Substitutions in a nanobody against the molybdopterin synthase sulfur carrier subunit

Target sequence: MKIKLEFFGPVRDRIGDYPATLTLDACPQTLDALVATLAGQLENGGVLLDPHLRIAINDQLVTRQQTLTLGEGAHIAVLSPFSGG

Starting nanobody sequence: QVQLQESGGGLVQAGGSLRLSCAASERITSDDEFGWYRQAPGKEREFVATIARGDRTFYADSVKGRFTISRDNAKNTVYLQMNSLKPEDTAVYYCAARIELRGLINDYWGQGTQVTVSS

The predicted pose of the binder on its target:
Amino acid sequence: MKIKLEFFGPVRDRIGDYPATLTLDACPQTLDALVATLAGQLENGGVLLDPHLRIAINDQLVTRQQTLTLGEGAHIAVLSPFSGG
Amino acid sequence: QVQLQESGGGLVQAGGSLRLSCAASERITSDDEFGWYRQAPGKEREFVATIARGDRTFYADSVKGRFTISRDNAKNTVYLQMNSLKPEDTAVYYCAARIELRGLINDYWGQGTQVTVSS
Repeated sequence: MKIKLEFFGPVRDRIGDYPATLTLDACPQTLDALVATLAGQLENGGVLLDPHLRIAINDQLVTRQQTLTLGEGAHIAVLSPFSGG
Repeated sequence: QVQLQESGGGLVQAGGSLRLSCAASERITSDDEFGWYRQAPGKEREFVATIARGDRTFYADSVKGRFTISRDNAKNTVYLQMNSLKPEDTAVYYCAARIELRGLINDYWGQGTQVTVSS
């Protein structure tokens, strides 16, 4: 399954170079499984284990309670939360 | 130091619309990130929407299709258009920004504006 990747905010600098498209080795059905899959497949993937990061699929933020339904060509965005407040 | 000021909140009946504005005290660009968060009484602050670099937009599941985030860089303002409002949308809405100023990137928060949706 091929997906598209984007990184925004400070995490983009921490991940470094990454492929704009990635073939997933698994078909994750939870947020935790998706993060683990990405972390294992990306060179600096350990940065994704920060629990404060947010993940969006097709422009919609994923919560821990959601069952994921990834389709071919899904857009996965990794977002850095705003600090303070 | 950047200041953010929200406006446009108020009381509206369910099914109605409101547009929130967030004015920034510094010039903003398409590289800056803005977001809207909300906090209902007794609940944790939750994500609503963000507009990121390149005008990429992301929404919470609960508001997707009803809310639209946008920005007008010429006016230093970010908007949240809220349609089909429900009582569960009642909260204080906060604007947040990640802005690069003089080579430094910092996060800023507004003071909040109350939105109340009545049945």

The target is the molybdopterin synthase sulfur carrier subunit from Alphaproteobacteria. Structures and binding effects alike are computed here, not measured. Numbering runs sequentially along each chain, with no antibody scheme.

The starting nanobody lays CDR2 over target Phe8, Ala56, Ala77 and Leu79, a nonpolar strand surface bordered by acidic Glu6 and Asp59. CDR3 and the framework hold the target's tail, from Pro81 to Gly85, with several side chains gathered around its Phe82. Each mutant is built on and compared with the baseline, the best design so far. Substituted residues always belong to the nanobody.

The first mutant changes Thr57 to Asn, Ala96 to Gln, Ala97 to Leu and Asp107 to Arg. Ala96 and Asp107 lie against target Phe82, and Asp107 hydrogen bonds to target Ser83; the other two are peripheral. If these substitutions are made, the target is predicted to find the nanobody a far looser partner. No reliable pose emerges. Longer side chains may crowd the tail.

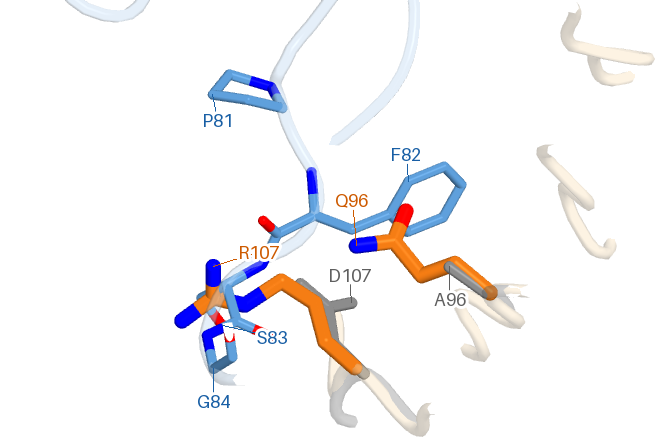
Asp107 to Arg and Ala96 to Gln are overlaid on the baseline pose near target Phe82 and Ser83, with old side chains gray, new ones orange and target residues blue. The close-ups each come from a single predicted structure, whose polar contacts are dashed; a bond that most other predictions lack is treated as absent in the text.

Next come Phe58 to Ile, Tyr59 to Phe, Ala96 to Tyr and Arg98 to Glu. Phe58 covers the nonpolar strand surface, and Tyr59 makes backbone bonds with target Asp59 and Leu61. Ala96 and Arg98 meet target Phe82, with Arg98 also bonding to the target backbone at Ser80 and Pro81. Under these changes, the modelled interface becomes much weaker. The nanobody cannot be placed with confidence, perhaps because both halves of the site are disturbed.

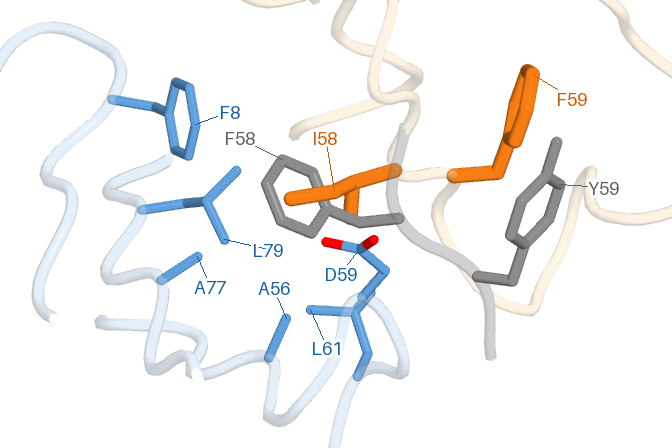
Phe58 to Ile and Tyr59 to Phe appear beside target Phe8, Asp59 and Leu61.

Another mutant takes Ala52 to Val, Phe58 to Tyr and Ala97 to Phe. Ala52 and Phe58 share target Phe8, while Ala97 grazes target Phe82. Here is the call: predicted binding is up, and this becomes the baseline. Val52 stays on target Phe8, Tyr58 trades that contact for target Leu61, and Phe97 remains peripheral. Nanobody Tyr37 gains a bond to the tail backbone and Ile105 reaches target Pro10, although nanobody Tyr59 loses its backbone bonds. Fuller coverage of the nonpolar surface may help, but no substitution is isolated.

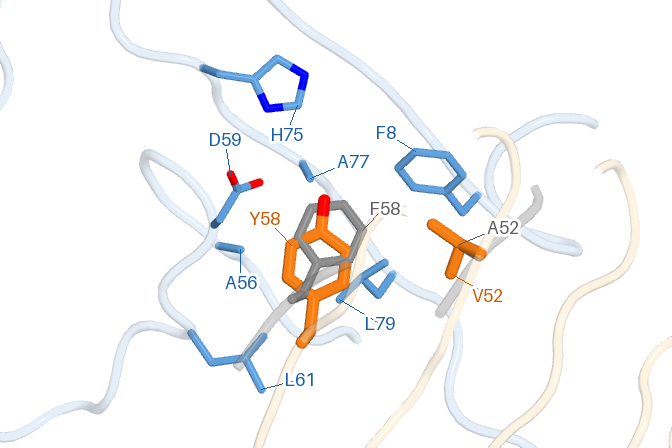
Phe58 to Tyr and Ala52 to Val are shown with target Phe8, Leu61 and Leu79.

This baseline receives Gly35 to Met, Thr57 to Arg, Tyr59 to Val and Asp107 to Tyr. Only Asp107 has substantial contacts, with target Phe82 and the Ser83 backbone. The expected effect is that binding gets much weaker. Tyr107 reaches target Pro10 and Asp13 but gives up the Ser83 bond, and nanobody Arg98 loses its bond to target Ser80. The new contacts apparently cannot make up for a poorer hold on the tail.

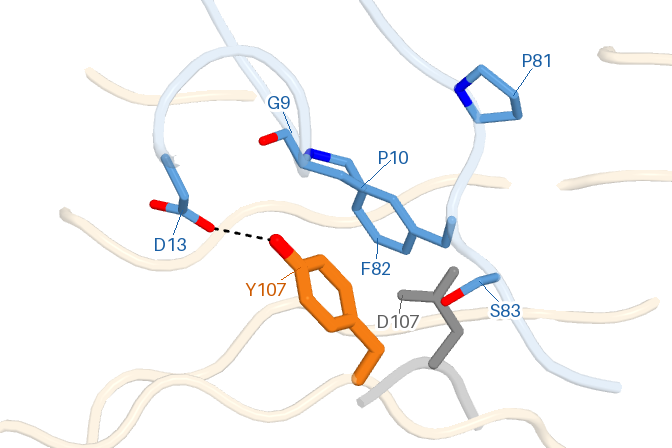
Asp107 to Tyr is drawn among target Pro10, Asp13, Phe82 and Ser83.

The next set is Glu33 to Val, Val52 to Tyr, Arg98 to Lys and Asp107 to Ser. Val52 touches target Phe8, and the others surround target Phe82. The mutant shows far poorer computed binding and has no dependable pose. Lysine keeps arginine's charge but lacks its broad array of hydrogen bond donors, one possible cost among several.

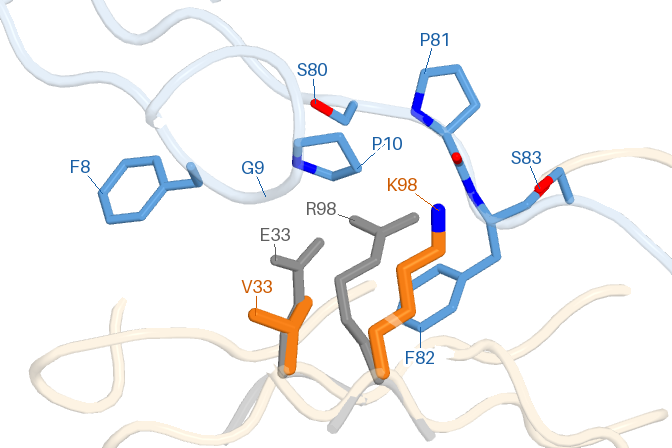
Arg98 to Lys and Glu33 to Val are overlaid on the baseline pose near target Ser80, Pro81 and Phe82.

Phe34 to Leu alters a residue that only brushes target Phe82. With this substitution, the target is predicted to find an essentially unchanged partner, and the baseline stays. Leu34 is just as marginal, which suggests that the target makes little use of this ring.

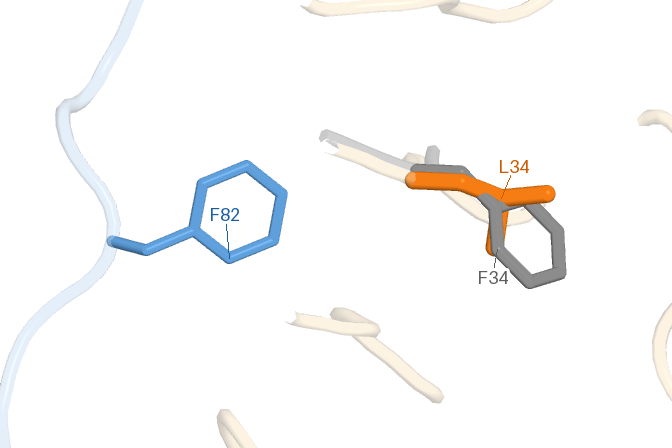
Phe34 to Leu is shown with target Phe82.

Gly35 to Arg, Ala96 to Ser and Asp107 to Thr all fall near target Phe82, which Gly35 skims and the other two contact directly. Under this set, the predicted interface becomes much weaker. No trustworthy pose results. Arginine may not fit where glycine sits, and threonine may not preserve the bond to target Ser83.

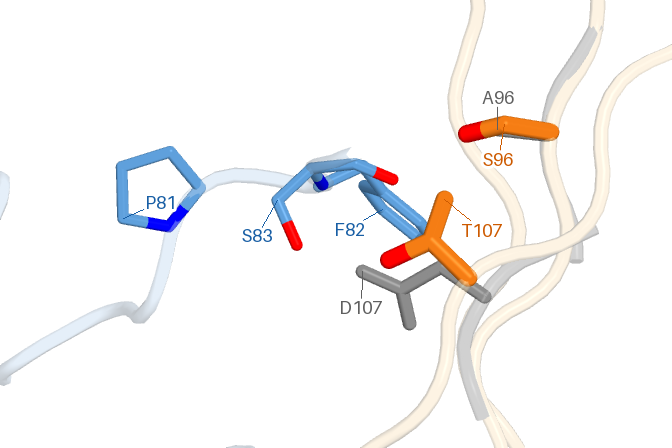
Asp107 to Thr and Ala96 to Ser are overlaid on the baseline pose beside target Phe82 and Ser83.

The following mutant carries Val52 to Ile, Arg56 to Ala, Phe97 to Leu and Ile105 to Asn. Arg56 forms a salt bridge with target Asp59 and a hydrogen bond with target His75. Val52 meets target Phe8, Ile105 meets target Pro10, and Phe97 is peripheral. The call here is that predicted binding is down. Ile52 and Asn105 keep those contacts, but Ala56 has no steady partner, and nanobody Arg53 loses its bridge to target Glu6. Lost charge pairing is the likeliest cause.

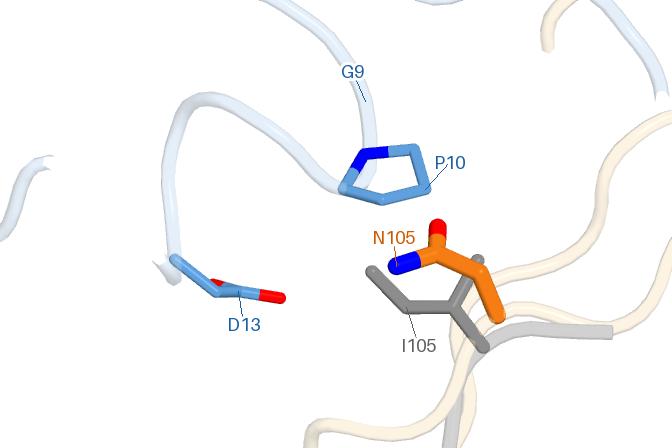
Ile105 to Asn appears beside target Gly9, Pro10 and Asp13.

Glu33 to Ser, Arg53 to Phe, Tyr58 to Gln and Phe97 to Val come together. Arg53 pairs with target Glu6, Tyr58 covers the strands, and the other two lie by target Phe82. The likely effect is much weaker binding, as modelled. The pose is uncertain, so the loss of a salt bridge and of the ring at 58 is only a plausible explanation.

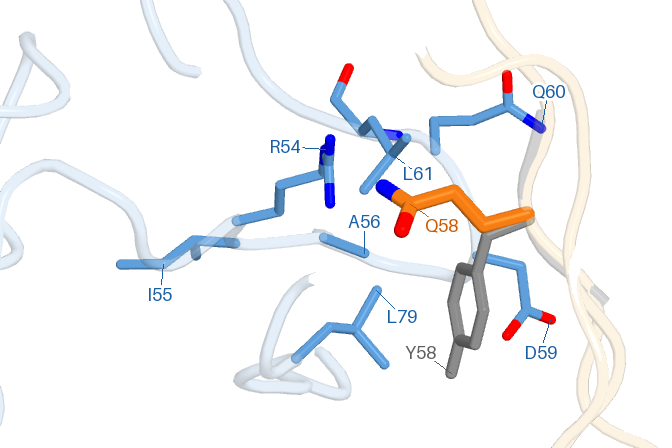
Tyr58 to Gln is overlaid on the baseline pose near target Ala56, Asp59, Leu61 and Leu79.

Next are Gly35 to Val, Tyr59 to Phe, Arg98 to Tyr and Asp107 to Arg. The first two hardly reach the target, whereas Arg98 and Asp107 both bond to its tail backbone. This mutant shows far poorer predicted binding. It finds no convincing placement, possibly because two anchors for the tail are replaced at once.

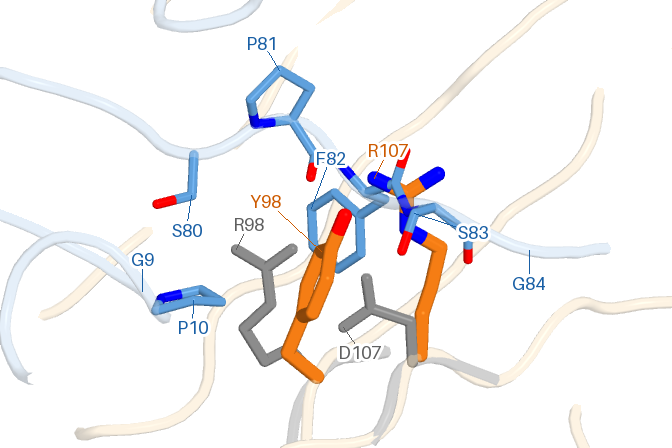
Arg98 to Tyr and Asp107 to Arg are overlaid on the baseline pose along target Ser80 to Gly84.

Another mutant combines Glu33 to Asp, Ile99 to Leu and Glu100 to Lys. Glu33 rests on target Phe82; the others have no steady contact. If these are introduced, the target is expected to find about the same partner, so the baseline stands. Asp33 keeps its contact and Lys100 gains a salt bridge with target Asp13. That bridge may be worth little, or another change may offset it.

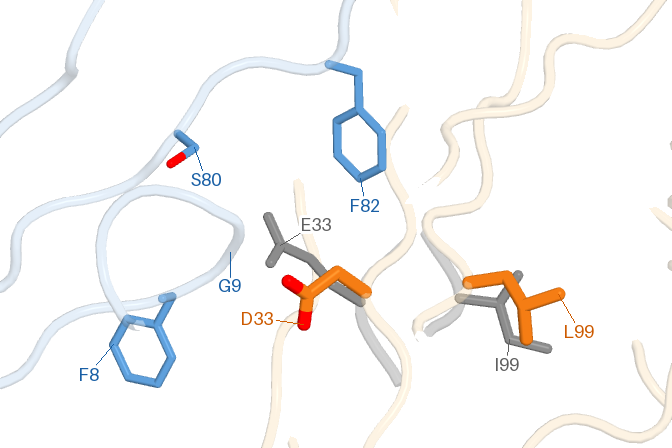
Glu33 to Asp and Ile99 to Leu are drawn with target Phe8, Gly9 and Phe82.

Arg53 to Tyr, Tyr58 to Lys, Ala96 to Met and Ile105 to Lys replace residues touching the target's Glu6, nonpolar strands, Phe82 and Pro10, respectively. Under these substitutions, the computed interface becomes far weaker, with no reliable pose. Burying lysine's charge against nonpolar groups is generally costly and may contribute here.

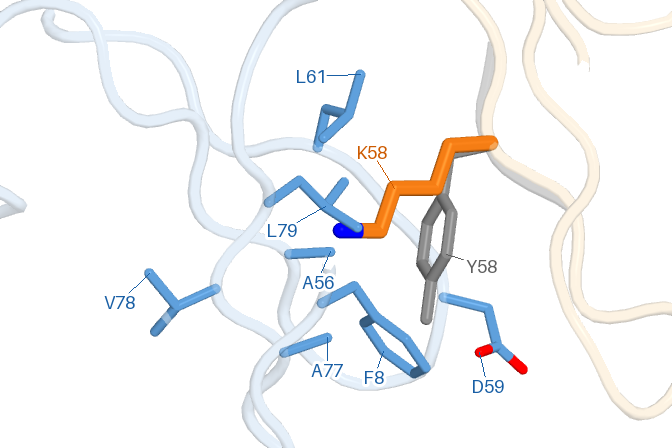
Tyr58 to Lys is overlaid on the baseline pose near target Ala56, Leu61, Ala77 and Leu79.

The next mutant has Phe34 to Tyr, Arg53 to Lys, Arg56 to Ile and Ile105 to Val. The arginines pair with target Glu6 and Asp59, Ile105 touches target Pro10, and Phe34 is marginal. The call is that modelled binding is down. Both salt bridges disappear and all four new residues merely graze the target. Positive charge alone seems insufficient at 53, at least in this combination.

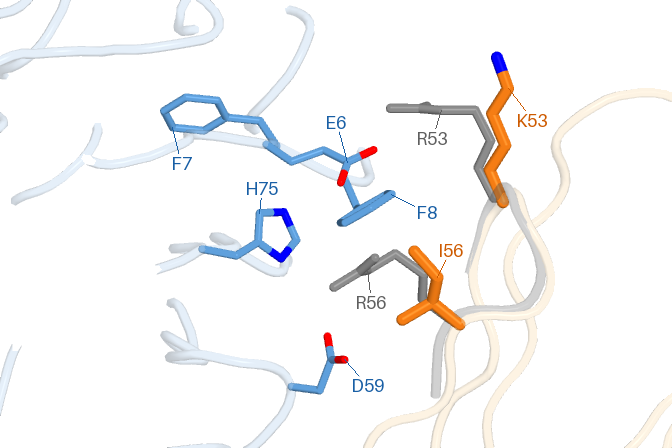
Arg53 to Lys and Arg56 to Ile appear with target Glu6, Phe8, Asp59 and His75.

Ile99 to Leu is now tried alone, at a position with no lasting target contact. The expected effect is that binding gets stronger, and Leu99 joins the baseline. It makes no steady contact either, so the contacts do not explain the gain. An effect on CDR3 shape is conceivable.

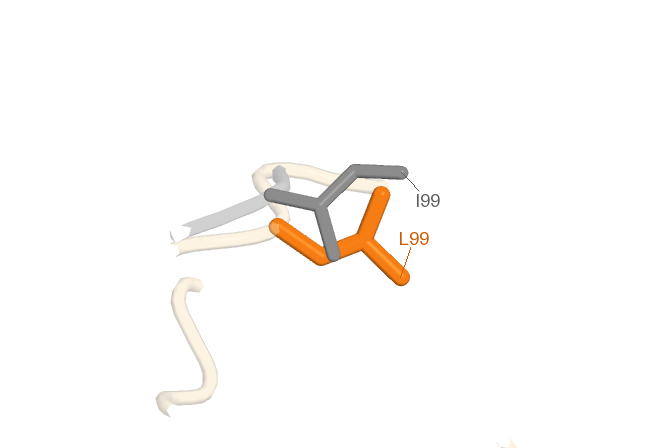
Ile99 to Leu is shown with no target residue near enough to draw.

Then come Tyr59 to Pro, Glu100 to Lys, Ile105 to Asn and Asn106 to Ser. In this baseline, Glu100 sits near the like charge of target Asp13 and Ile105 touches target Pro10; the others make little or no contact. The mutant shows better predicted binding and becomes the baseline. Lys100 bridges to target Asp13, and Asn105 hydrogen bonds to it while staying against Pro10. Complementing that aspartate may help, though each of these two substitutions has already appeared in a mutant that brought no gain.

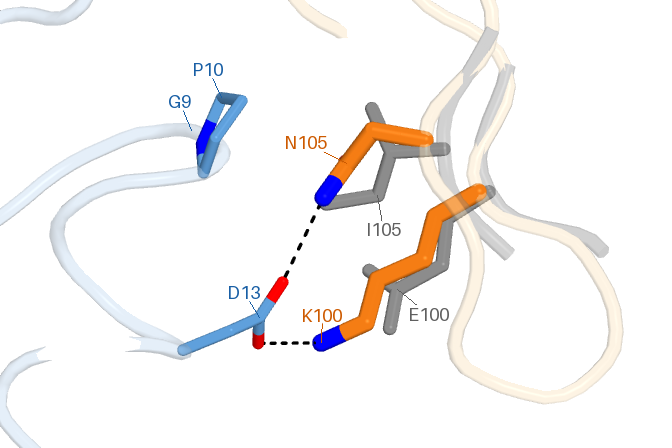
Ile105 to Asn and Glu100 to Lys are drawn beside target Pro10 and Asp13.

Phe34 to Ile, Arg53 to Tyr and Tyr58 to Met change a marginal residue, a partner of target Glu6 and the ring over the strands. If they are engineered in, the target is predicted to find a much looser partner. Tyr53 retains target Phe8 without the salt bridge, and Met58 gains target Phe8 but loses Ala56 and Leu61. Either loss could matter.

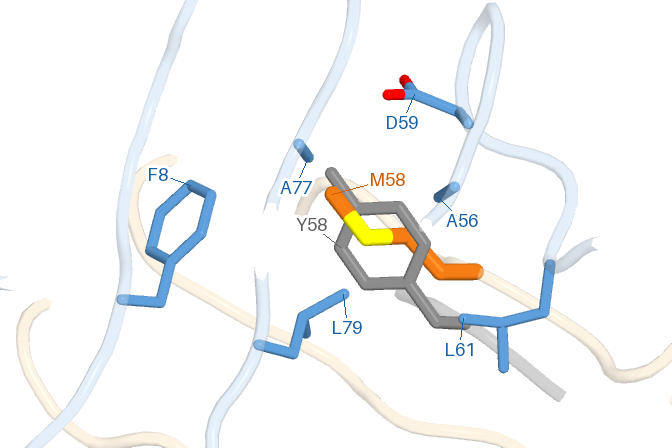
Tyr58 to Met is shown among target Phe8, Ala56, Leu61 and Leu79.

Another set is Glu33 to Gln, Val52 to Tyr, Arg53 to Met and Asn105 to Met. Val52 touches target Phe8, while Glu33, Arg53 and Asn105 now make polar contacts with the target's Gly9 backbone, Glu6 and Asp13, respectively. Under this set, the modelled interface becomes much weaker. Every new side chain still touches the target, but those polar bonds are gone, suggesting that packing cannot replace them.

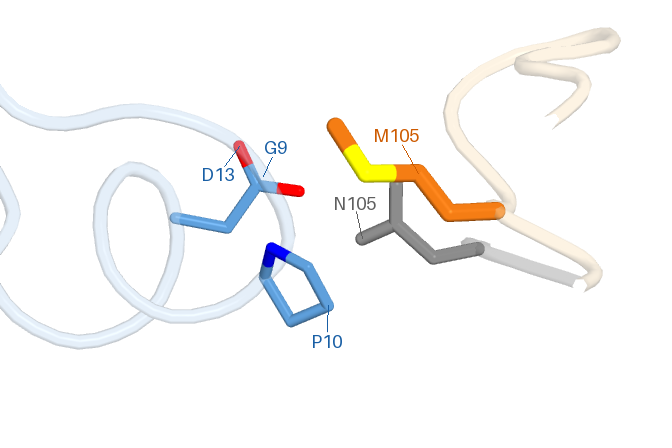
Asn105 to Met appears with target Gly9, Pro10 and Asp13.

A further mutant takes Phe34 to Arg, Thr50 to Asp, Arg53 to His and Arg98 to Asp. The first two skim target Phe82, Arg53 pairs with target Glu6, and Arg98 bonds to target Ser80 and Pro81. The predicted effect is that binding gets far weaker. His53 keeps only target Phe8, and Asp98 only target Phe82. Aspartate cannot donate hydrogen bonds to backbone carbonyls as arginine does, which probably contributes.

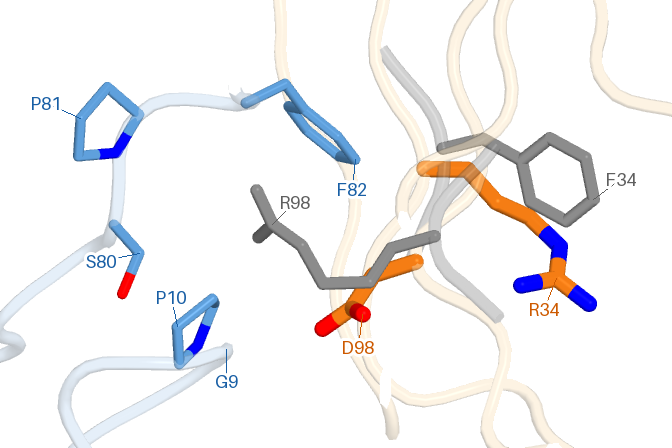
Arg98 to Asp and Phe34 to Arg are drawn with target Ser80, Pro81 and Phe82.

The best design carries Ala52 to Val, Phe58 to Tyr, Tyr59 to Pro, Ala97 to Phe, Ile99 to Leu, Glu100 to Lys, Ile105 to Asn and Asn106 to Ser. Its predicted binding is far better than the starting nanobody's, and its interface is modelled with confidence.

Final sequence: QVQLQESGGGLVQAGGSLRLSCAASERITSDDEFGWYRQAPGKEREFVATIVRGDRTYPADSVKGRFTISRDNAKNTVYLQMNSLKPEDTAVYYCAFRLKLRGLNSDYWGQGTQVTVSS

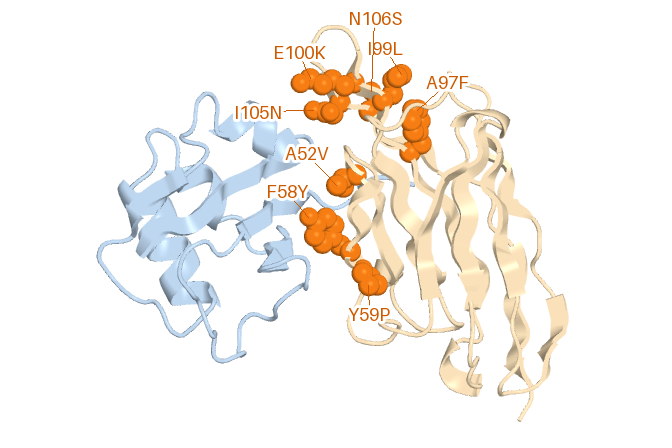
The whole final complex shows the target in pale blue and the nanobody in pale orange, with side chains that differ from the start as orange spheres.

The predictions favor a binder that encloses target Phe82 and hydrogen bonds to the backbone around it. Nanobody Tyr37, Arg98, Asp107 and Trp109 do both, with a small Ala96 alongside and Arg45 holding the tail farther along. Over the target's strands, they favor an aromatic ring at nanobody position 58, a compact nonpolar residue at 52, and arginines at 53 and 56 to reach target Glu6 and Asp59. Nanobody Lys100 and Asn105 appear to suit target Asp13 together. Leu99, away from the target, is the only substitution that gives a predicted gain when tried alone.

The predictions disfavor enlarging nanobody Gly35 or Ala96, placing tyrosine at 52, removing the ring at 58, and replacing Arg53, Arg56, Arg98 or Asp107. Each of those warnings rests on mutants with several substitutions, so individual costs remain uncertain. Overall, they favor keeping the bonds to the tail and the salt bridges intact while adjusting the residues around them.